A binder at this site faces a mixed chemical surface, where nonpolar side chains and exposed backbone lie among glutamates that are costly to strip of water. The target was an iron-sulfur cluster biosynthesis family protein from Vagococcus, possibly a single domain of it, and the binder was a nanobody. All structures and binding effects described here were computed rather than measured, and may be mistaken.

Target sequence: MRLTITEAVLEKLGEKITPDAALYLDFIDGDSPGYQGAISCTLAVAFRFLIVTEDKEQPAFDLYQTKLTSNVGEIGVKASSLRYLEDEMRLDFNPSTYRYQLKGDSGILADQVAIECM

Starting nanobody: QVQLVESGGGLVQAGGSLRLSCTASGYDFEFFPMAWYRQAPGKERELVAAILGSTYTKYADSVKGRFTISRDNTKNTVSLQMDSLKPEDTAVYYCNAGRLRAGGERSEEFWGQGTQVTVSS

Structure prediction before any mutation:
């Protein structure tokens, strides 16, 4: 299972991706650490891309044991999120809407992905 | 398994140039972030340059404008062009792949054996 971070996304986030940071793709639910927003689960799967420095790691991140292969290293996911994912995915940026999108072979998996640096 | 082999180190006068090369063996090369690190005697290993994806590059402040990292996924090679070299650039230079953690565990990463760069004044 692979996630490609597109060059457009790397231009925005590449400075945050350091050797001491952990990366996660998070399907936002009640088990998601540090999420402060209201959950609106009507039509779109709510995802966030997490960049977490070593000193901000928490025991709750132990749920993210499944690894995705990516062009920026391994990305942790919760096993419960796998049913929303595909074998080949990309995190892309839509300049028309100013949104990050998760895309797979079937199309757009999430029209808006939140980016969180902790 | 990825194996990394550096070449191109040596002795050069201050103001000169060197090009380091690192050849990886492994068919998943394009899915590894690649980097150059260096370690001078008595100092900690430090990041010099990194390339994420195909074209996104990062540099240490001390080398910006003088060093250029590039990769060629068809040859499984990452290179470091070093211009305007200074005696302070003297170190063992290491090629690195895959140094990003995921899910509270360190990702598998690979290191070359290192190549010595010596800049004389």
């Amino acid at each position: 299972m692979r996630l490609t971070i597109t060059e457009a996304v790397l231009e925005k986030l590449g400075e945050k991706i350091t050797p001491d940071a952990a990366l996660y793709l998070d399907f936002i639910d009640g088990d998601s650490p540090g999420y402060q927003g209201a959950i609106s689960c009507t039509l779109a799967v709510a995802f966030r891309f997490l960049i977490v420095t070593e000193d901000k790691e928490q025991p709750a991140f132990d749920l993210y044991q499944t690894k995705l292969t990516s062009n920026v290293g391994e990305i942790g996911v919760k096993a419960s999120s796998l049913r929303y994912l595909e074998d080949e995915m990309r995190l892309d940026f839509n300049p028309s809407t100013y949104r990050y999108q998760l895309k797979g072979d079937s199309g757009i998996l999430a029209d808006q992905v939140a980016i969180e640096c902790m | 398994q990825v194996q990394l082999v550096e070449s191109g180190g040596g002795l050069v006068q201050a103001g000169g140039s060197l090009r380091l090369s690192c050849t990886a063996s492994g068919y998943d090369f394009e899915f590894f972030p690649m980097a150059w690190y260096r370690q001078a005697p008595g100092k900690e290993r430090e990041l010099v340059a990194a390339i994420l994806g195909s074209t996104y590059t990062k540099y240490a402040d001390s080398v910006k404008g003088r060093f250029t990292i590039s990769r060629d996924n068809t040859k499984n090679t990452v290179s470091l062009q070093m211009d305007s070299l200074k005696p302070e650039d003297t170190a063992v230079y290491y090629c690195n792949a895959g140094r990003l953690r995921a899910g509270g565990e360190r990702s598998e990463e690979f290191w070359g054996q290192g190549t010595q760069v010596t800049v004389s004044s």

Residues are numbered sequentially along each chain, not by an antibody scheme. Each mutant was made from, and compared with, the best design at that point, called the parent sequence.

The CDR2 substitution Y56R was predicted to impair binding severely. The binder's Tyr56 had lain against Leu10, Glu11 and Gly14 of a target helix and hydrogen-bonded to Glu15. With arginine, no reliable binding pose emerged. A positive charge might seem suited to these glutamates, but the helix probably needed the flat ring.

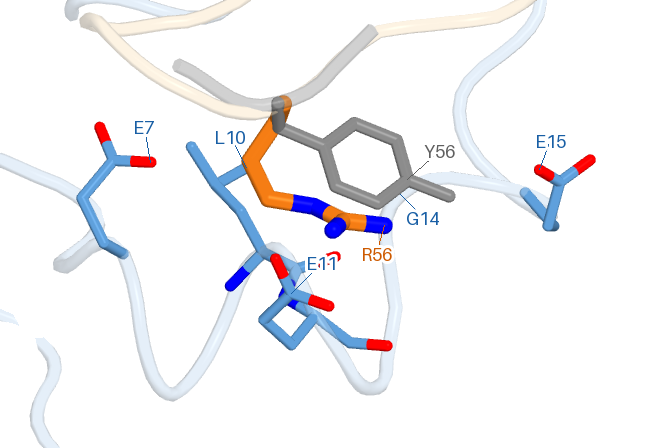
Y56R overlaid on the parent pose near target Leu10, Glu11, Gly14 and Glu15, with the old side chain gray, the new one orange and target residues blue. These views use one predicted model apiece and draw its polar contacts as dashes; the text goes by what most predictions agree on, which may be fewer bonds.

R99Y, in CDR3, came out ahead in the prediction. Arg99 had only grazed target Pro19, whereas tyrosine rested against Ile17, Thr18 and Pro19 and hydrogen-bonded to the Ile17 backbone. A large, uncharged side chain apparently suited this loop better, and the mutant became the parent sequence.

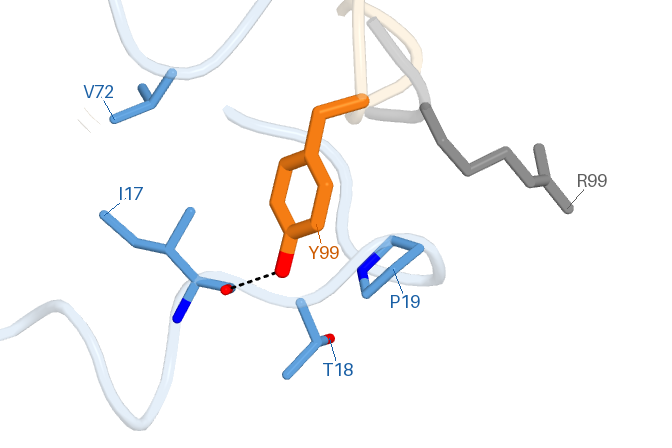
R99Y beside target Ile17, Thr18, Pro19 and Val72.

Computed binding went down with Y99P. Proline kept only a faint contact with target Pro19, and the neighboring binder residue Leu100 lost target Leu23 and Val72. Its small ring covered less surface and may also have constrained CDR3.

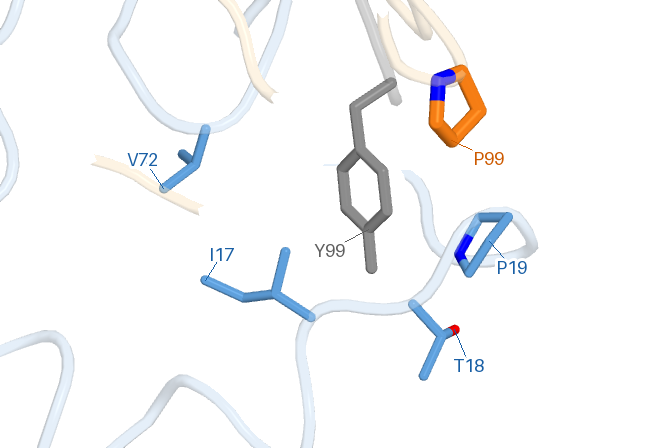
Y99P beside target Ile17, Thr18, Pro19 and Val72.

F32Y, in CDR1, left predicted binding essentially unchanged and was not kept. Either ring lay against target Thr69, and the added hydroxyl found no partner on the target.

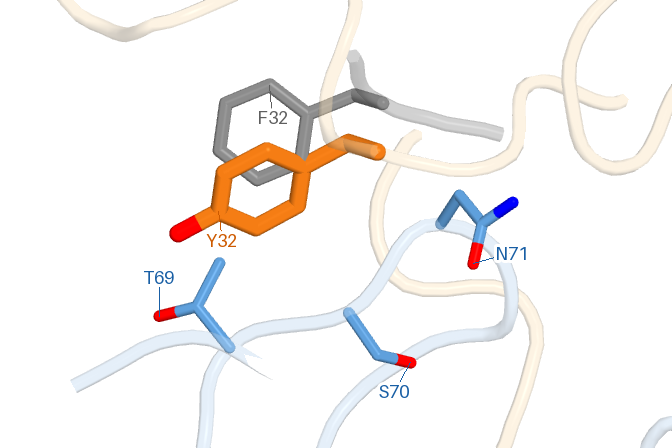
F32Y near target Thr69, Ser70 and Asn71.

P33D, also in CDR1, ranked far worse. Pro33 had sat against target Asn71 and Val72, and the aspartate mutant could not be docked with confidence. The likely costs were a charge next to valine and the loss of proline's rigidity.

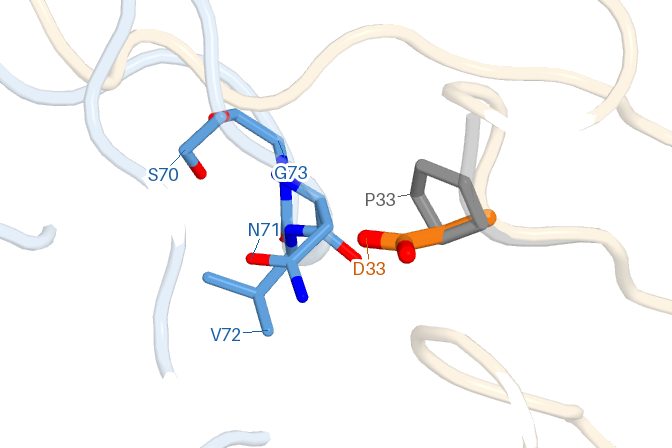
P33D overlaid on the parent pose near target Asn71, Val72 and Gly73.

The CDR3 mutant L100R ranked level with the parent sequence. Leucine had touched target Ile17, Thr18, Pro19, Leu23 and Val72. Arginine retained Leu23 and hydrogen-bonded to the backbone of Ala21 and Val72, so polar bonds seemed to offset the lost packing. Leucine was retained.

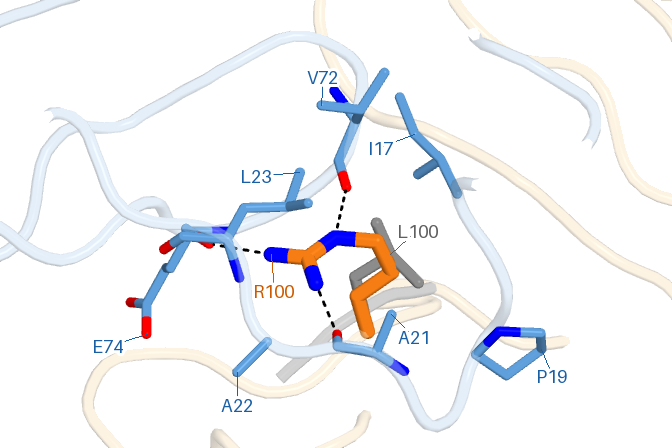
L100R among target Ile17, Pro19, Ala21, Leu23 and Val72.

Y56D was expected to reduce affinity sharply. The tyrosine's contacts with the target helix gave way to a model with no dependable pose. Aspartate may have been repelled by the glutamates, but since both charges fared badly here, the missing ring was the simpler explanation.

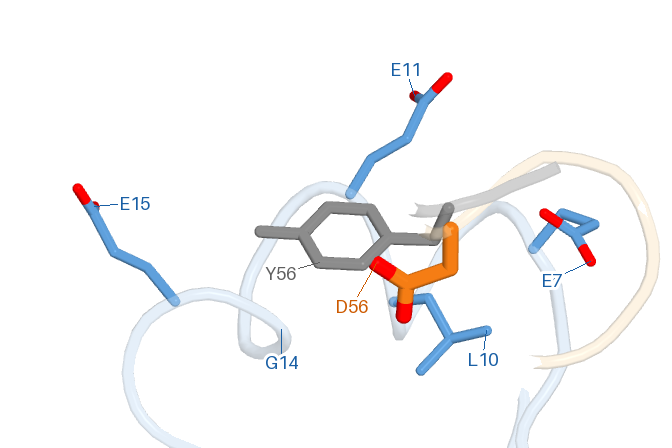
Y56D overlaid on the parent pose near target Leu10, Glu11, Gly14 and Glu15.

Y99N came out behind in the prediction. Asparagine gave up the tyrosine's hold on target Ile17, Thr18 and Pro19 and merely brushed Gly73 and Glu74, while binder Leu100 lost Ile17 and Leu23. A short polar side chain seemed a poor replacement for the ring.

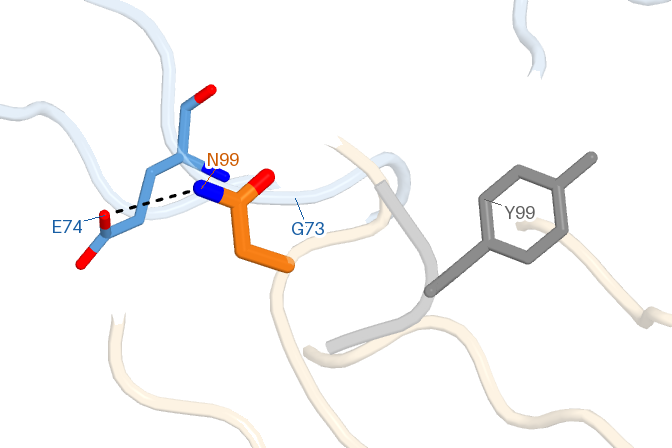
Y99N near target Gly73 and Glu74, with the parent binder overlaid on the new pose.

The CDR3 substitution G98W was predicted to improve binding and was carried forward. Glycine had scarcely reached target Gly73, whereas tryptophan lay on Thr18 and Pro19, plausibly benefiting from the affinity of aromatic rings for proline. The pose shifted, bringing binder Tyr99 against target Glu74 and pairing the backbone of binder Leu100 with that of Glu74. CDR1 lost its contacts with target Arg2.

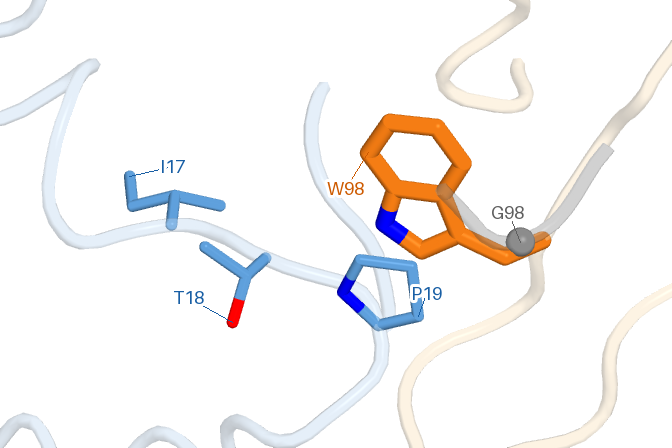
G98W beside target Ile17, Thr18 and Pro19, with the parent binder overlaid on the new pose.

On this new parent sequence, Y99S ranked worse. Tyrosine had both packed against and hydrogen-bonded to target Glu74, but serine made no lasting contact. Binder residues Leu100 and Arg101 also lost their bonds to Glu74, suggesting that bulk at position 99 helped to position the loop.

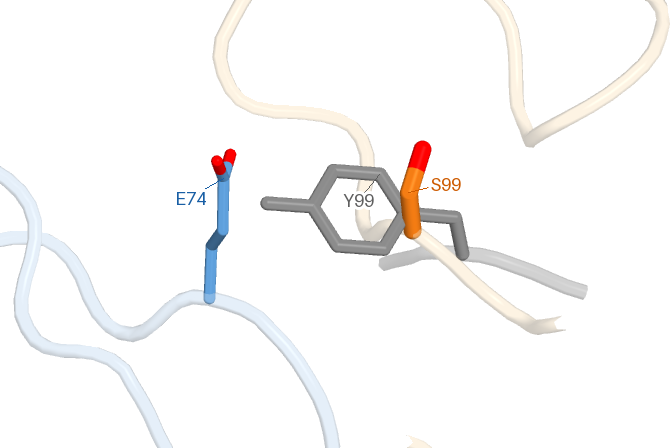
Y99S near target Glu74.

R101K and E109Q, made together in CDR3, were expected to enhance affinity, and both were kept. Lysine preserved the arginine's salt bridge to target Glu74 and added packing against it. Gln109 touched target Pro19 more lightly than glutamate had, and binder Lys58 gained hydrogen bonds to the backbone of target Gly14 and Ile17. Removing a negative charge may have helped near this acidic surface, but neither substitution was tested alone.

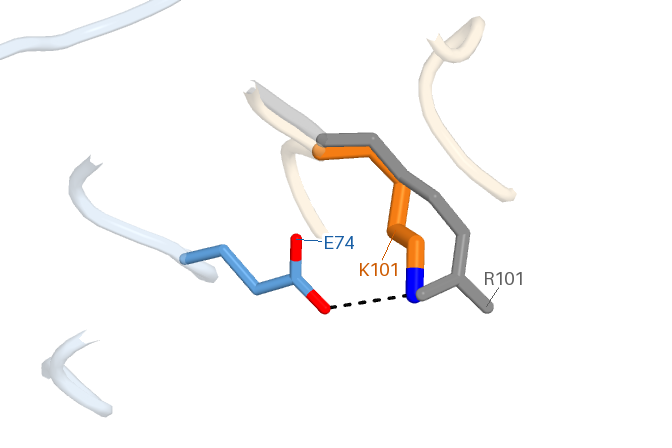
R101K beside target Glu74.

Computed binding fell steeply when S54F in CDR2 was combined with L100R. Phe54 kept the serine's backbone hydrogen bond to target Glu7 and added nothing. Arg100 exchanged the leucine's contacts with target Pro19 and Val72 for hydrogen bonds to the Thr18 and Ala21 backbone, and binder Lys101 lost its salt bridge to Glu74. L100R had been neutral earlier, but in a different pose, so the penalty could not be assigned to either substitution.

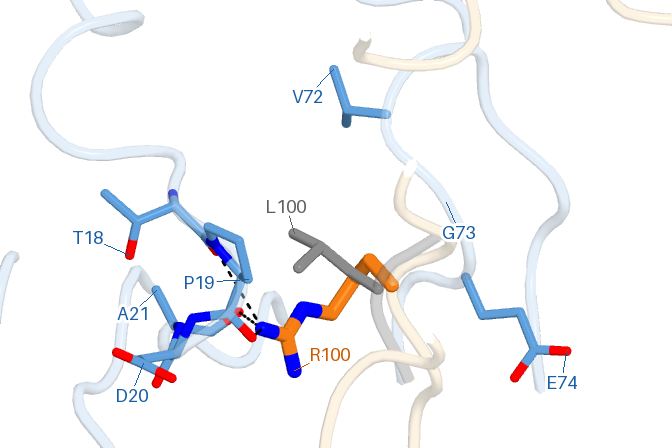
L100R among target Thr18, Pro19, Ala21, Val72 and Glu74.

S54E made no appreciable difference to predicted binding and was set aside. The hydrogen bond to target Glu7 came from the binder's backbone, which glutamate supplied just as serine had.

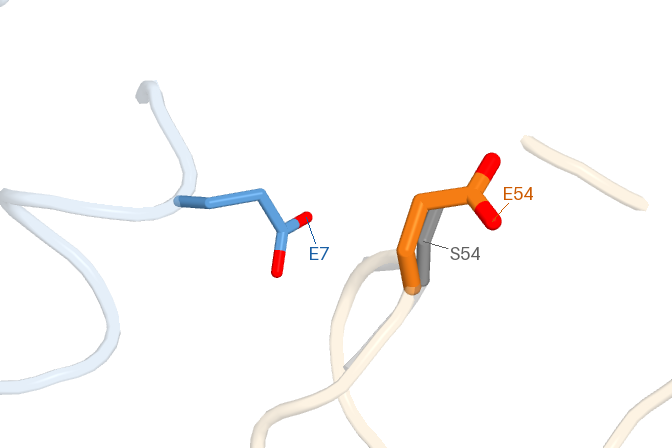
S54E near target Glu7.

The prediction was about the same with F31K in CDR1, and phenylalanine stayed. Its ring had rested on target Asn71, which lysine hardly reached, so that contact appeared to contribute little.

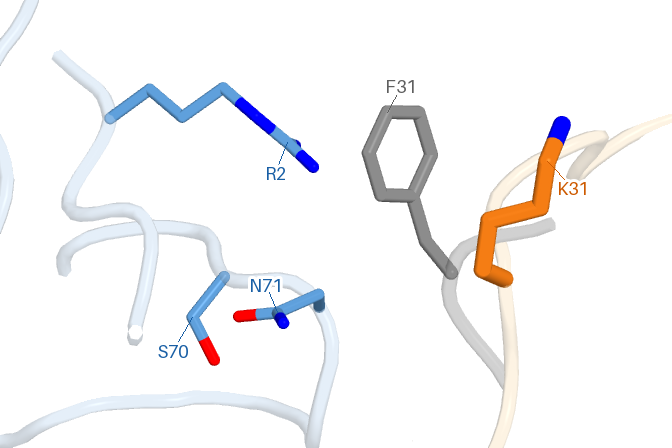
F31K near target Arg2, Ser70 and Asn71.

With Y99L, computed binding went up, and the mutant became the parent sequence. Tyrosine had packed against target Gly73 and Glu74, yet leucine had no persistent target contact, so its own contacts did not explain the gain. Elsewhere, binder Phe31 and Gly53 formed backbone-to-backbone hydrogen bonds with target Gly73 and Asn71, respectively, while binder Ser54 and Thr55 lost their backbone bonds to Glu7. Leucine may have kept enough bulk to support CDR3 while letting the other loops settle closer.

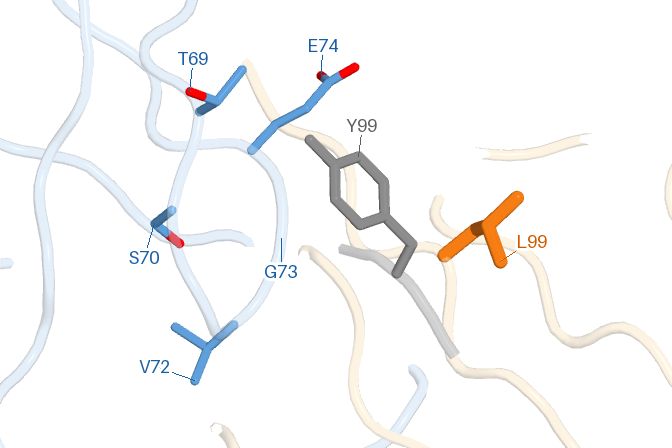
Y99L near target Val72, Gly73 and Glu74.

L99Y together with A102P was predicted to impair binding. Tyrosine returned to target Gly73 and Glu74, and Pro102 extended the alanine's contact with Tyr24 to Lys67, Glu74 and Gly76. However, the new backbone bonds of binder Phe31 and Gly53 disappeared. Restoring tyrosine could account for the decline, leaving the effect of proline unresolved.

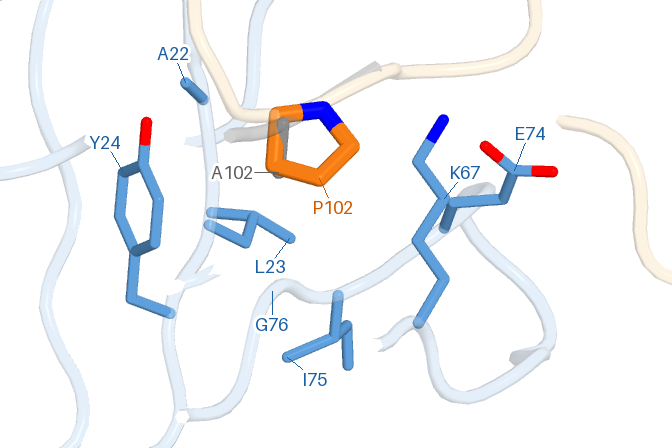
A102P near target Tyr24, Lys67, Glu74 and Gly76.

The double mutant carrying P33G and S54E came out behind in the prediction. Glycine lost the proline's contact with target Val72, and binder Phe31 lost its bond to Gly73, although position 54 regained its backbone bond to Glu7. Because S54E had been neutral in an earlier parent sequence, the loss of proline was the likelier cause, though it was not isolated.

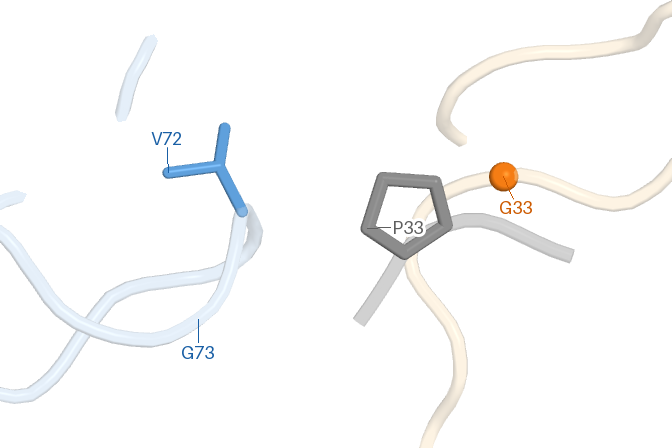
P33G near target Val72 and Gly73.

D28S, in CDR1, ranked worse. Neither aspartate nor serine held a stable contact with the target, and the interface offered no explanation.

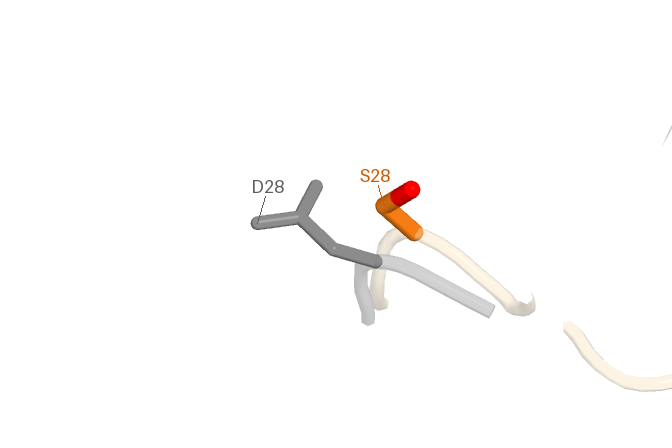
D28S, with no target residue close enough to be drawn.

The best design overall was the parent sequence established by Y99L, which differed from the start by G98W, R99L, R101K and E109Q. It ranked far better than the starting nanobody, and its interface was predicted with confidence.

Final nanobody: QVQLVESGGGLVQAGGSLRLSCTASGYDFEFFPMAWYRQAPGKERELVAAILGSTYTKYADSVKGRFTISRDNTKNTVSLQMDSLKPEDTAVYYCNAWLLKAGGERSEQFWGQGTQVTVSS

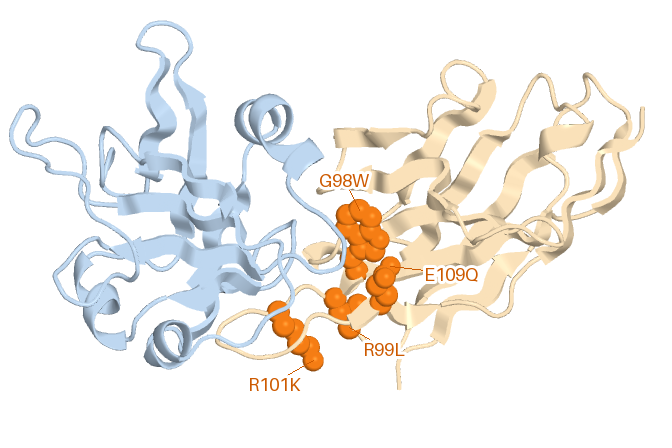
The final complex, with the target pale blue, the binder pale orange and side chains that differ from the start as orange spheres.

Overall, the predictions favored a binder with two aromatic anchors, Tyr56 against the target helix at Leu10, Glu11 and Gly14, and Trp98 over target Thr18 and Pro19. They also favored a compact, rigid proline at binder position 33 against target Val72. Position 99 preferred a bulky, uncharged side chain, with leucine ahead of tyrosine once Trp98 was present. Binder Lys101 beside target Glu74 and neutral Gln109 were favored as a pair. Backbone bonds from binder Phe31, Gly53 and Leu100 to target Gly73, Asn71 and Glu74 completed the modelled core, while positions 31, 32 and 54 tolerated the single substitutions tried. The predictions argued against either charge at position 56, aspartate and probably glycine at 33, arginine or small side chains at 99, serine at 28, and Phe54 combined with Arg100.